A nanobody against a bacterial LAGLIDADG homing endonuclease domain protein

The starting design was a nanobody (VHH) that lay across a largely helical face of its target, a bacterial homing endonuclease LAGLIDADG domain-containing protein. All structures and effects on binding described here came from computation, not experiment.

Target sequence: MLLGILIGEGSFGGDGRQPQITLRMHTRHQRLFERLLELVPGSKLYGPYDHGGRRYFQWMARGQVLRDTLLPMLDALPLEDTDEYVYERYQEMKLRYKL

Starting design: QVQLQESGGGLVQPGGSLRLSCAASGRTDNALGMSWFRQAPGKEREFVAVALKIGGLTFYADSVQGRFTVSRDDAKNTVYLQMNSLKPEDTAVYYCAIRIRVTSYNRRRYWGQGTQVTVSS

Structure prediction before any mutation:
Amino acid sequence: MLLGILIGEGSFGGDGRQPQITLRMHTRHQRLFERLLELVPGSKLYGPYDHGGRRYFQWMARGQVLRDTLLPMLDALPLEDTDEYVYERYQEMKLRYKL
Amino acid sequence: QVQLQESGGGLVQPGGSLRLSCAASGRTDNALGMSWFRQAPGKEREFVAVALKIGGLTFYADSVQGRFTVSRDDAKNTVYLQMNSLKPEDTAVYYCAIRIRVTSYNRRRYWGQGTQVTVSS
Repeated sequence: MLLGILIGEGSFGGDGRQPQITLRMHTRHQRLFERLLELVPGSKLYGPYDHGGRRYFQWMARGQVLRDTLLPMLDALPLEDTDEYVYERYQEMKLRYKL
Repeated sequence: QVQLQESGGGLVQPGGSLRLSCAASGRTDNALGMSWFRQAPGKEREFVAVALKIGGLTFYADSVQGRFTVSRDDAKNTVYLQMNSLKPEDTAVYYCAIRIRVTSYNRRRYWGQGTQVTVSS
């Protein structure tokens, strides 16, 4: 369930100018990242990175991909009924970047 | 602006099946997805399943995963809930909901009136 993992483990944020949603997980999860790239065409995968023996990939959606593909998926989910903390973080990102 | 009509509820024995329908009418052009919730006596309303418009994606509550299937018929603006292997704890009023993007920044959720499902020996 890729969107569930993204919601639970992902980060809703941005660089101050543009919104972005990111996911960092150990490189052992490579198949999950490959599926995310298929789910969200135009999203990007970076890495592998190695920090202190921790090897990870970073997946990212930003710009038009975020606005046109990923946000409609997230807006349809009942986040306010299933995970209030995630809902608040998502709403904060949307408010900050006028989404 | 949007009206939802559920149907298909009823009384069924444990292990049985039911299929719920929910037809949407009105301004549904910008629908983002349709979902099912349920409320048992004395409990808060809880999420059951959602069918997203984009990507044809579906998601389920853990308690119904593998037993329930949500689907859509876009031509009829209708969402279905196929409920298999029903248990007494599935007894509830089942509500349909639809999420609609009404402006660039405003998303609204509309609710149906509910249909009763009773699973009892």

Numbering runs sequentially along each chain, without an antibody scheme. The binder's CDR2 residues L52, I54, L57 and F59 covered a hydrophobic patch around target L3, L39, M73, A76 and L77. CDR1 residue L32 rested on target D75 and A76, and framework F37 and F47 met target P78. In CDR3, R99, R107 and R109 paired with the target acids D75, E80 and D81, while Y105 reached target K98 and L99. Each variant was built on and compared with the best design so far, called the reference.

L52Y+Y105L+R107K changed the leucine on target M73 and A76, the tyrosine on target K98 and L99, and the arginine paired with target D75. The modelled interaction got far weaker. No reliable pose emerged; tyrosine may have been too large for the patch, though the changes were not separated.

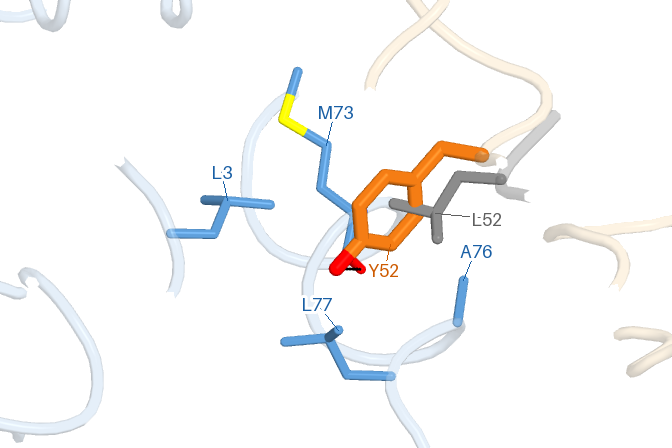
L52Y near target M73, A76 and L77, with the old side chain gray, the new one orange and target residues blue. Throughout, dashed lines are the polar contacts of just the one model drawn; the description keeps to bonds found in a majority of the models.

R99K+S104K+R107I replaced the arginines paired with target E80 and D75, and a serine that grazed target L99. It outperformed in silico and became the reference. Binder K99 kept the E80 salt bridge and D75 backbone hydrogen bond, adding a bond to the target's L77 backbone and contact with A76. K104 leaned on target L99, and I107 on target D75, whose salt bridge passed to binder R101. Removing R107 probably also eased repulsion from target K94.

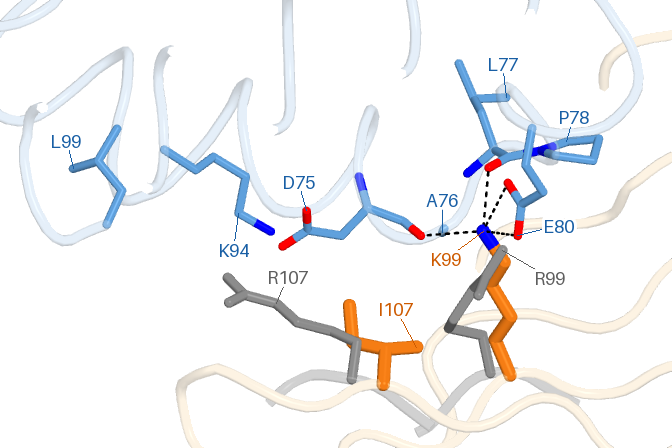
R99K and R107I with target D75, L77, E80 and K94.

In Y105F+I107L+R109Q, the old residues touched target K98 and L99, D75, and E80 and D81, respectively. The combination was predicted to weaken binding. F105 held only target L99, L107 stayed on target D75, and Q109 offered a hydrogen bond to target D81 in place of the salt bridges. Lost charge pairing was a likely cause.

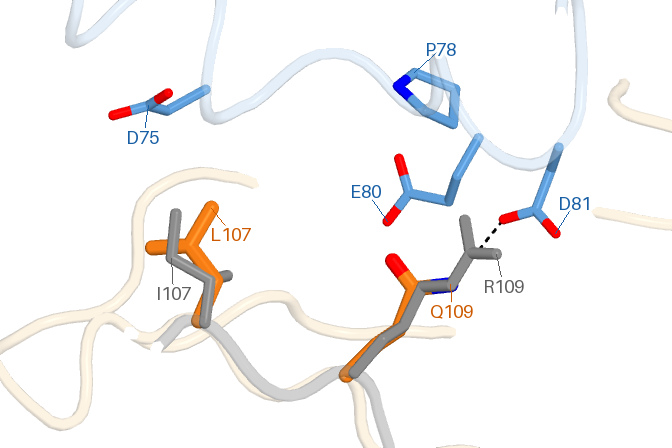
R109Q and I107L with target D75, E80 and D81.

K99E+Y105D put acids in place of the lysine paired with target E80 and the tyrosine on target K98 and L99. It underperformed badly in silico. The binder could not be placed with confidence, plausibly because E99 would repel target E80 and could not donate hydrogen bonds to the nearby backbone.

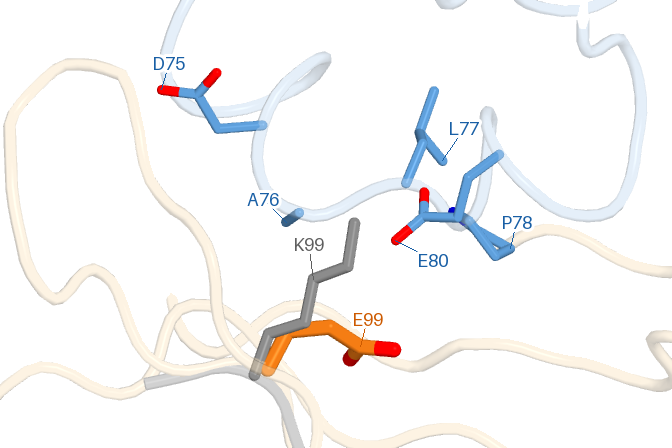
K99E laid onto the earlier design's pose, beside target D75, L77 and E80.

Y105S+I107K+R109Y altered the CDR3 contacts with target K98, L99, D75, E80 and D81. Predicted binding fell sharply, and the pose became uncertain. Tyrosine could not keep the salt bridges of R109, and K107 may have restored repulsion from target K94.

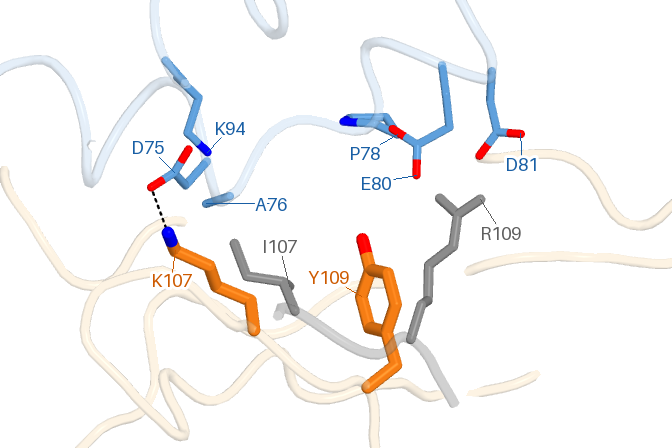
I107K and R109Y with target D75, E80, D81 and K94.

L32K+L57P+R101G reached into every CDR: L32 lay on target D75 and A76, L57 on target L39 and M73, and R101 paired with target D75. The modelled interaction became much weaker, with no dependable pose. Hydrophobic contacts and a salt bridge were probably lost together, and proline may have distorted CDR2.

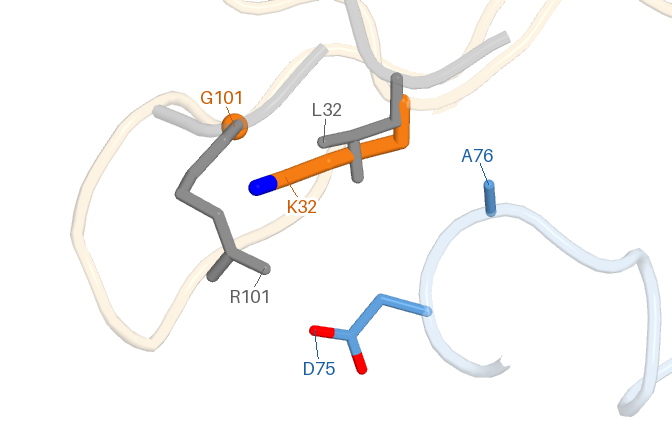
L32K and R101G laid onto the earlier design's pose, beside target D75 and A76.

G33S+R109K changed a glycine with no stable contact and the arginine paired with target E80 and D81. It was predicted to strengthen binding and was carried forward. S33 touched target A76 and hydrogen-bonded to its backbone, while K109 kept the salt bridges. Framework R45 and W111 now engaged target D81, although I54 left target T69 and K99 left target A76. Serine may have filled a small gap, and lysine may have made room around D81.

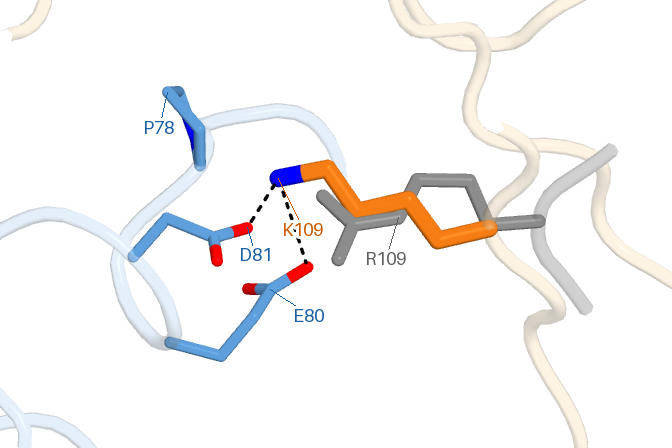
R109K with target P78, E80 and D81.

S33N+L52M+L57H replaced that serine on target A76, the leucine on target M73, A76 and L77, and the leucine on target L39 and M73. It underperformed by a wide margin in silico. N33 kept the hydrogen bond but not the packing, M52 kept its contacts, and H57 only brushed target L39. Framework contacts with target P78 and D81 were also lost, suggesting a less snug fit overall.

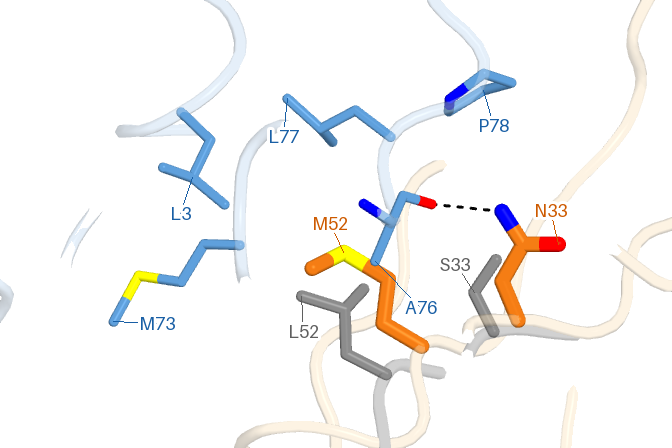
L52M and S33N with target M73, A76 and L77.

L32F+S33T+Y105E enlarged the CDR1 residues on target A76 and replaced the tyrosine on target L99. Binding was predicted to weaken greatly, and no pose was trustworthy. Crowding at A76, or an added acid facing an acidic surface, could have been responsible.

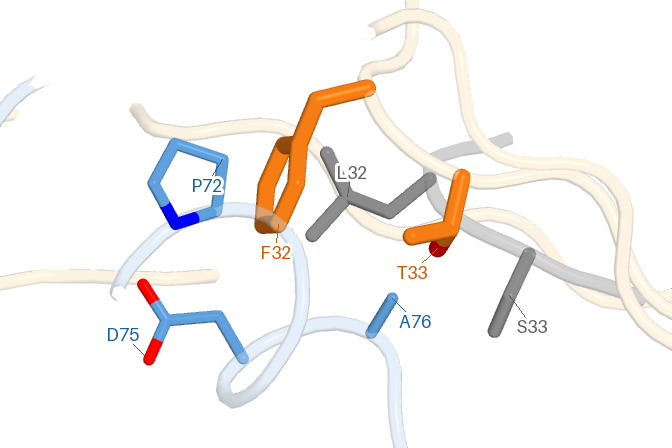
L32F and S33T with target P72, D75 and A76.

V50A+R101K+I107L shortened a valine on target P78 and swapped two residues contacting target D75. The modelled interaction got weaker. A50 and K101 made no lasting contact, while L107 remained on D75. These losses apparently outweighed new contacts from binder K99 to target A76 and from binder Y105 to target K98.

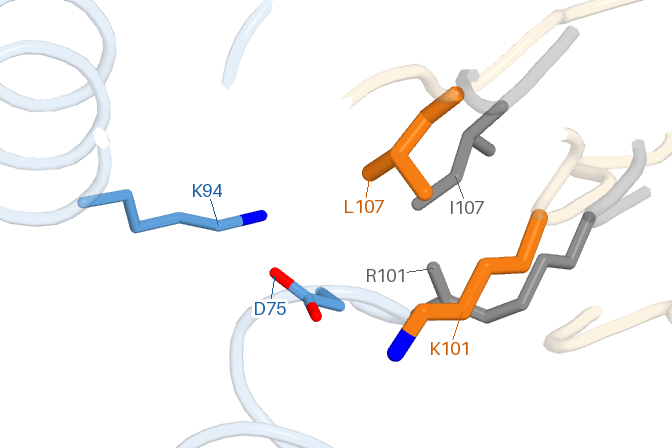
I107L and R101K with target D75 and K94.

A31I+S33G+K104S changed an alanine with no stable contact, the serine bonded to target A76, and a lysine skimming target K98 and L99. It underperformed the reference in silico. Neither I31 nor S104 engaged the target, and G33 hardly reached A76. The missing serine hydrogen bond was the simplest explanation.

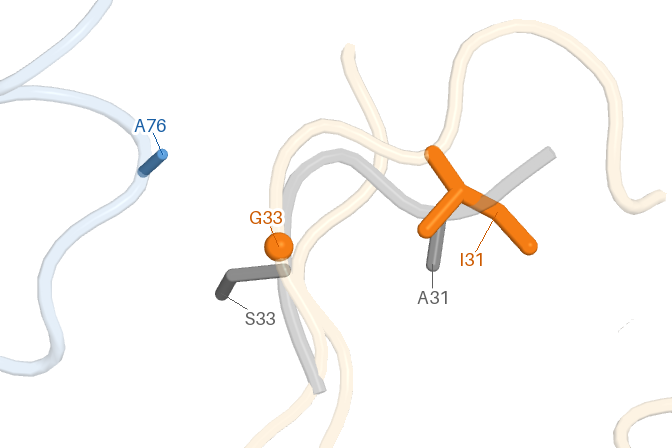
S33G and A31I with target A76.

V50L+K99T+I107Q replaced the valine on target P78, the lysine bonded to target D75, L77 and E80, and the isoleucine on target D75. Much weaker binding was predicted, with the placement unresolved. Threonine, short and neutral, probably could not stand in for the lysine.

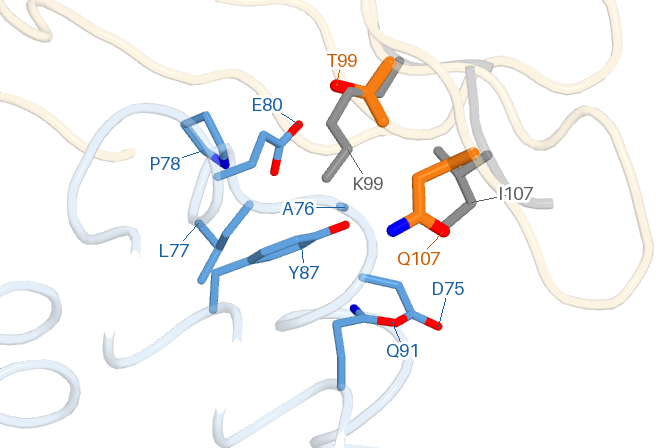
K99T and I107Q laid onto the earlier design's pose, beside target D75, L77 and E80.

S33I+I54T+R101Y changed the serine on target A76, the isoleucine on target P72 and M73, and the arginine paired with target D75. In silico it fell far below the reference and found no convincing pose. It likely gave up a hydrogen bond, hydrophobic surface and a salt bridge at once.

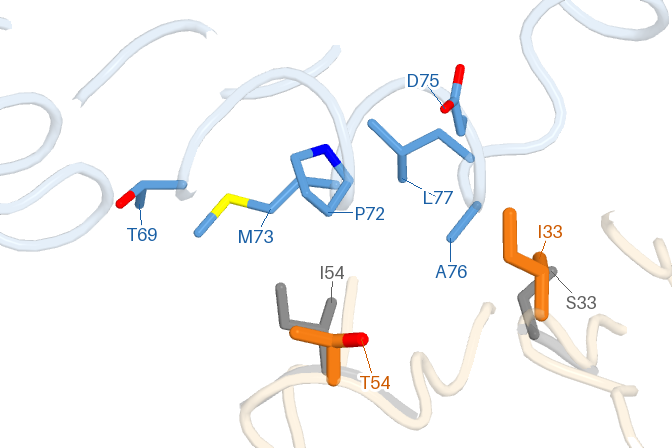
S33I and I54T laid onto the earlier design's pose, beside target P72, M73 and A76.

With I54S+Y105R+I107Y, the contacts at stake were target P72 and M73, L99, and D75, respectively. The modelled interaction weakened severely. Without a reliable pose the cause stayed open, but serine would cover the hydrophobic patch poorly, and R105 might repel target K98.

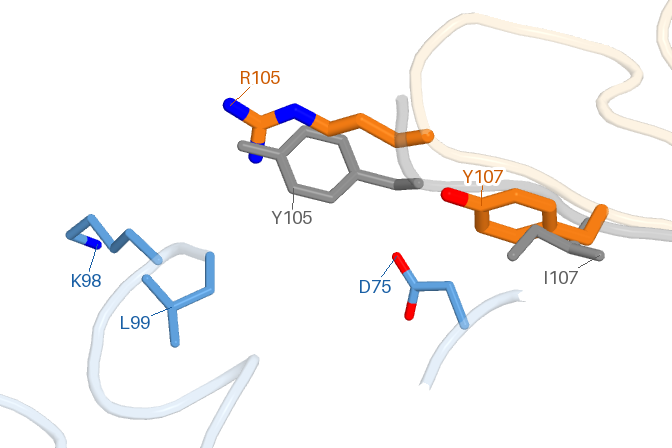
I107Y and Y105R laid onto the earlier design's pose, beside target D75, K98 and L99.

K99M+K109A neutralized the lysines paired with target E80 and D81. This was predicted to weaken binding greatly, and the pose was left in doubt. Methionine roughly matches lysine in shape, so the result pointed to lost charge, though it did not distinguish between the positions.

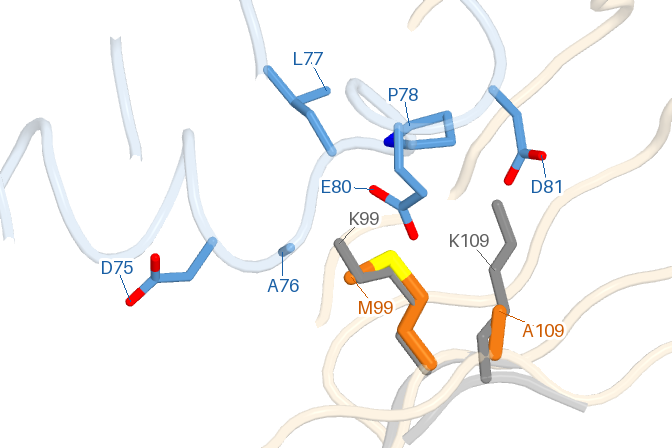
K99M and K109A laid onto the earlier design's pose, beside target E80 and D81.

L57V+F59N+K99F changed the leucine on target L39 and M73, the phenylalanine on target L3 and L77, and the lysine at target E80. It underperformed heavily in silico, with no credible placement. Both the hydrophobic cover and the charge pairing probably suffered.

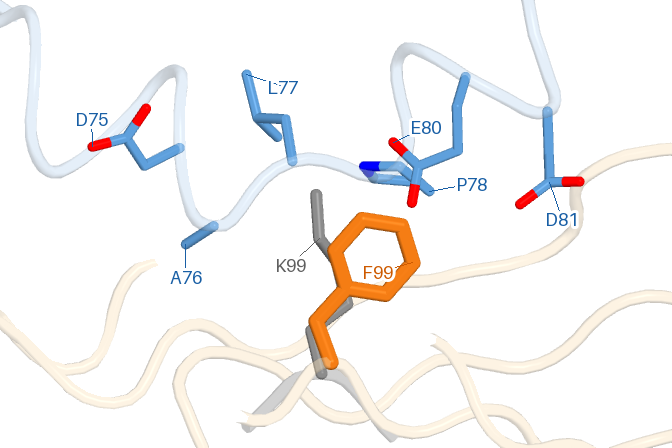
K99F laid onto the earlier design's pose, beside target D75, L77 and E80.

N30G+K53V+G55R changed three residues that had no stable target contact. The modelled interaction got stronger, and this variant became the reference. R55 hydrogen-bonded to the backbone of target L39, while G30 and V53 made no lasting contact. The long arginine plausibly extended the interface, although the other changes may have helped through loop shape.

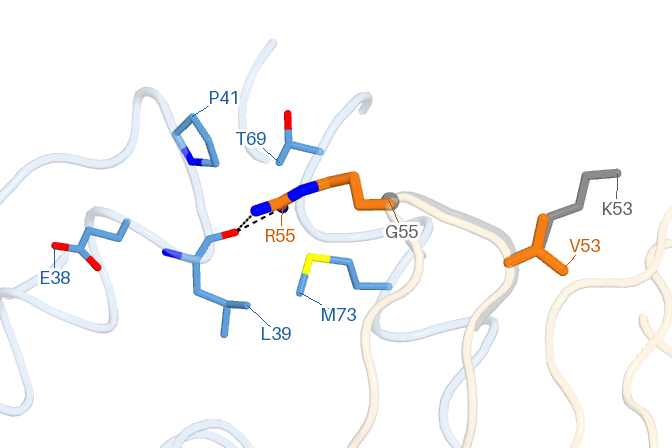
G55R and K53V with target E38, L39 and P41.

L32F+V50I+Y105T replaced the leucine on target D75 and A76, the valine on target P78, and a tyrosine that now only grazed target K98 and L99. Predicted binding dropped steeply. F32 kept the same partners, I50 only brushed target A76, L77 and P78, and T105 lost contact, while binder K99 regained target A76. These modest shifts did not explain so large a loss.

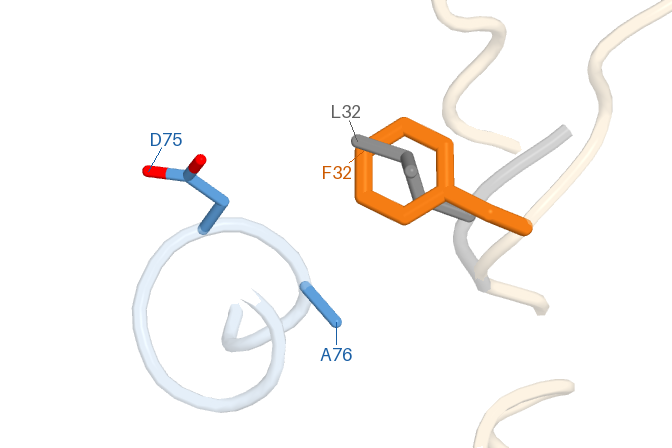
L32F with target D75 and A76.

L52I+L57I+R101K exchanged the leucines over target L39, M73 and A76, and the arginine paired with target D75. It underperformed in silico. I57 and K101 kept their contacts and binder K104 settled on target L99, but I52 now lay on target A76 and L77, and both it and I54 lost target M73. Branching nearer the backbone may have left that methionine less well covered.

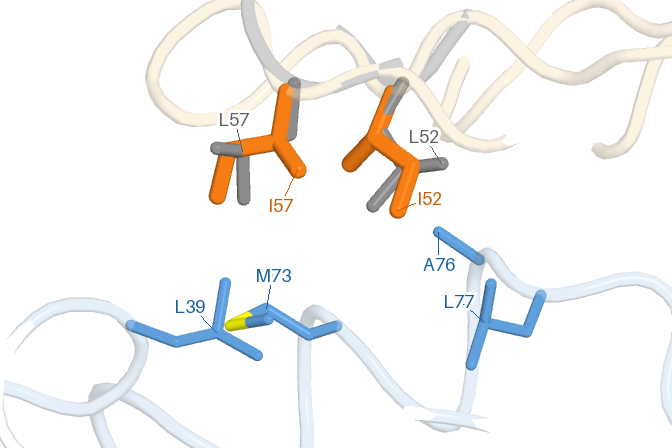
L52I and L57I with target L39, M73, A76 and L77.

The best design overall was N30G+G33S+K53V+G55R+R99K+S104K+R107I+R109K. It far outperformed the starting design in silico, and its interface was predicted with moderate confidence.

Final design: QVQLQESGGGLVQPGGSLRLSCAASGRTDGALSMSWFRQAPGKEREFVAVALVIRGLTFYADSVQGRFTVSRDDAKNTVYLQMNSLKPEDTAVYYCAIKIRVTKYNIRKYWGQGTQVTVSS

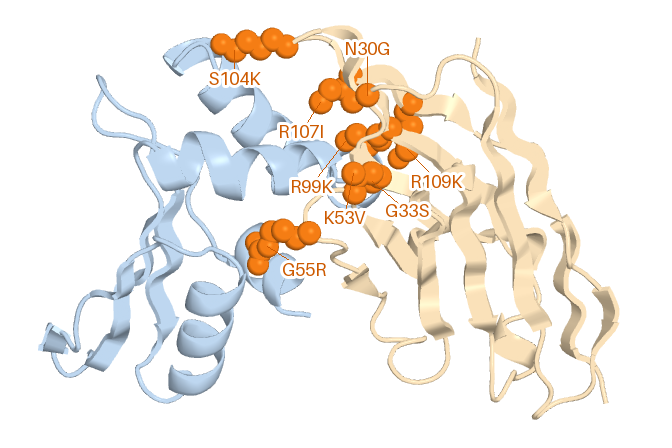
The final complex, with the target pale blue, the binder pale orange and side chains that differ from the start as orange spheres.

Because changes always came in groups, the preferences at single positions remained inferences. The predictions favored positive binder residues facing the target's acids: lysine at 99 for E80 and the nearby backbone, lysine at 109 for E80 and D81, arginine at 101 for D75, and framework R45 for D81. At binder position 107, near target K94, they favored neutral isoleucine. They also favored hydrogen bonds to the target backbone, from a small serine at 33 to A76 and from arginine at 55 to L39.

The hydrophobic part of the modelled interface rested on binder L52, I54, L57 and F59 over the patch around target M73, on L32 at target A76, and on F37, F47 and V50 around target P78. Variants fared worse in the predictions when they removed the charge at binder 99 or 109, enlarged S33, put polar or differently branched residues on the hydrophobic patch, or replaced L32, V50, R101 or Y105.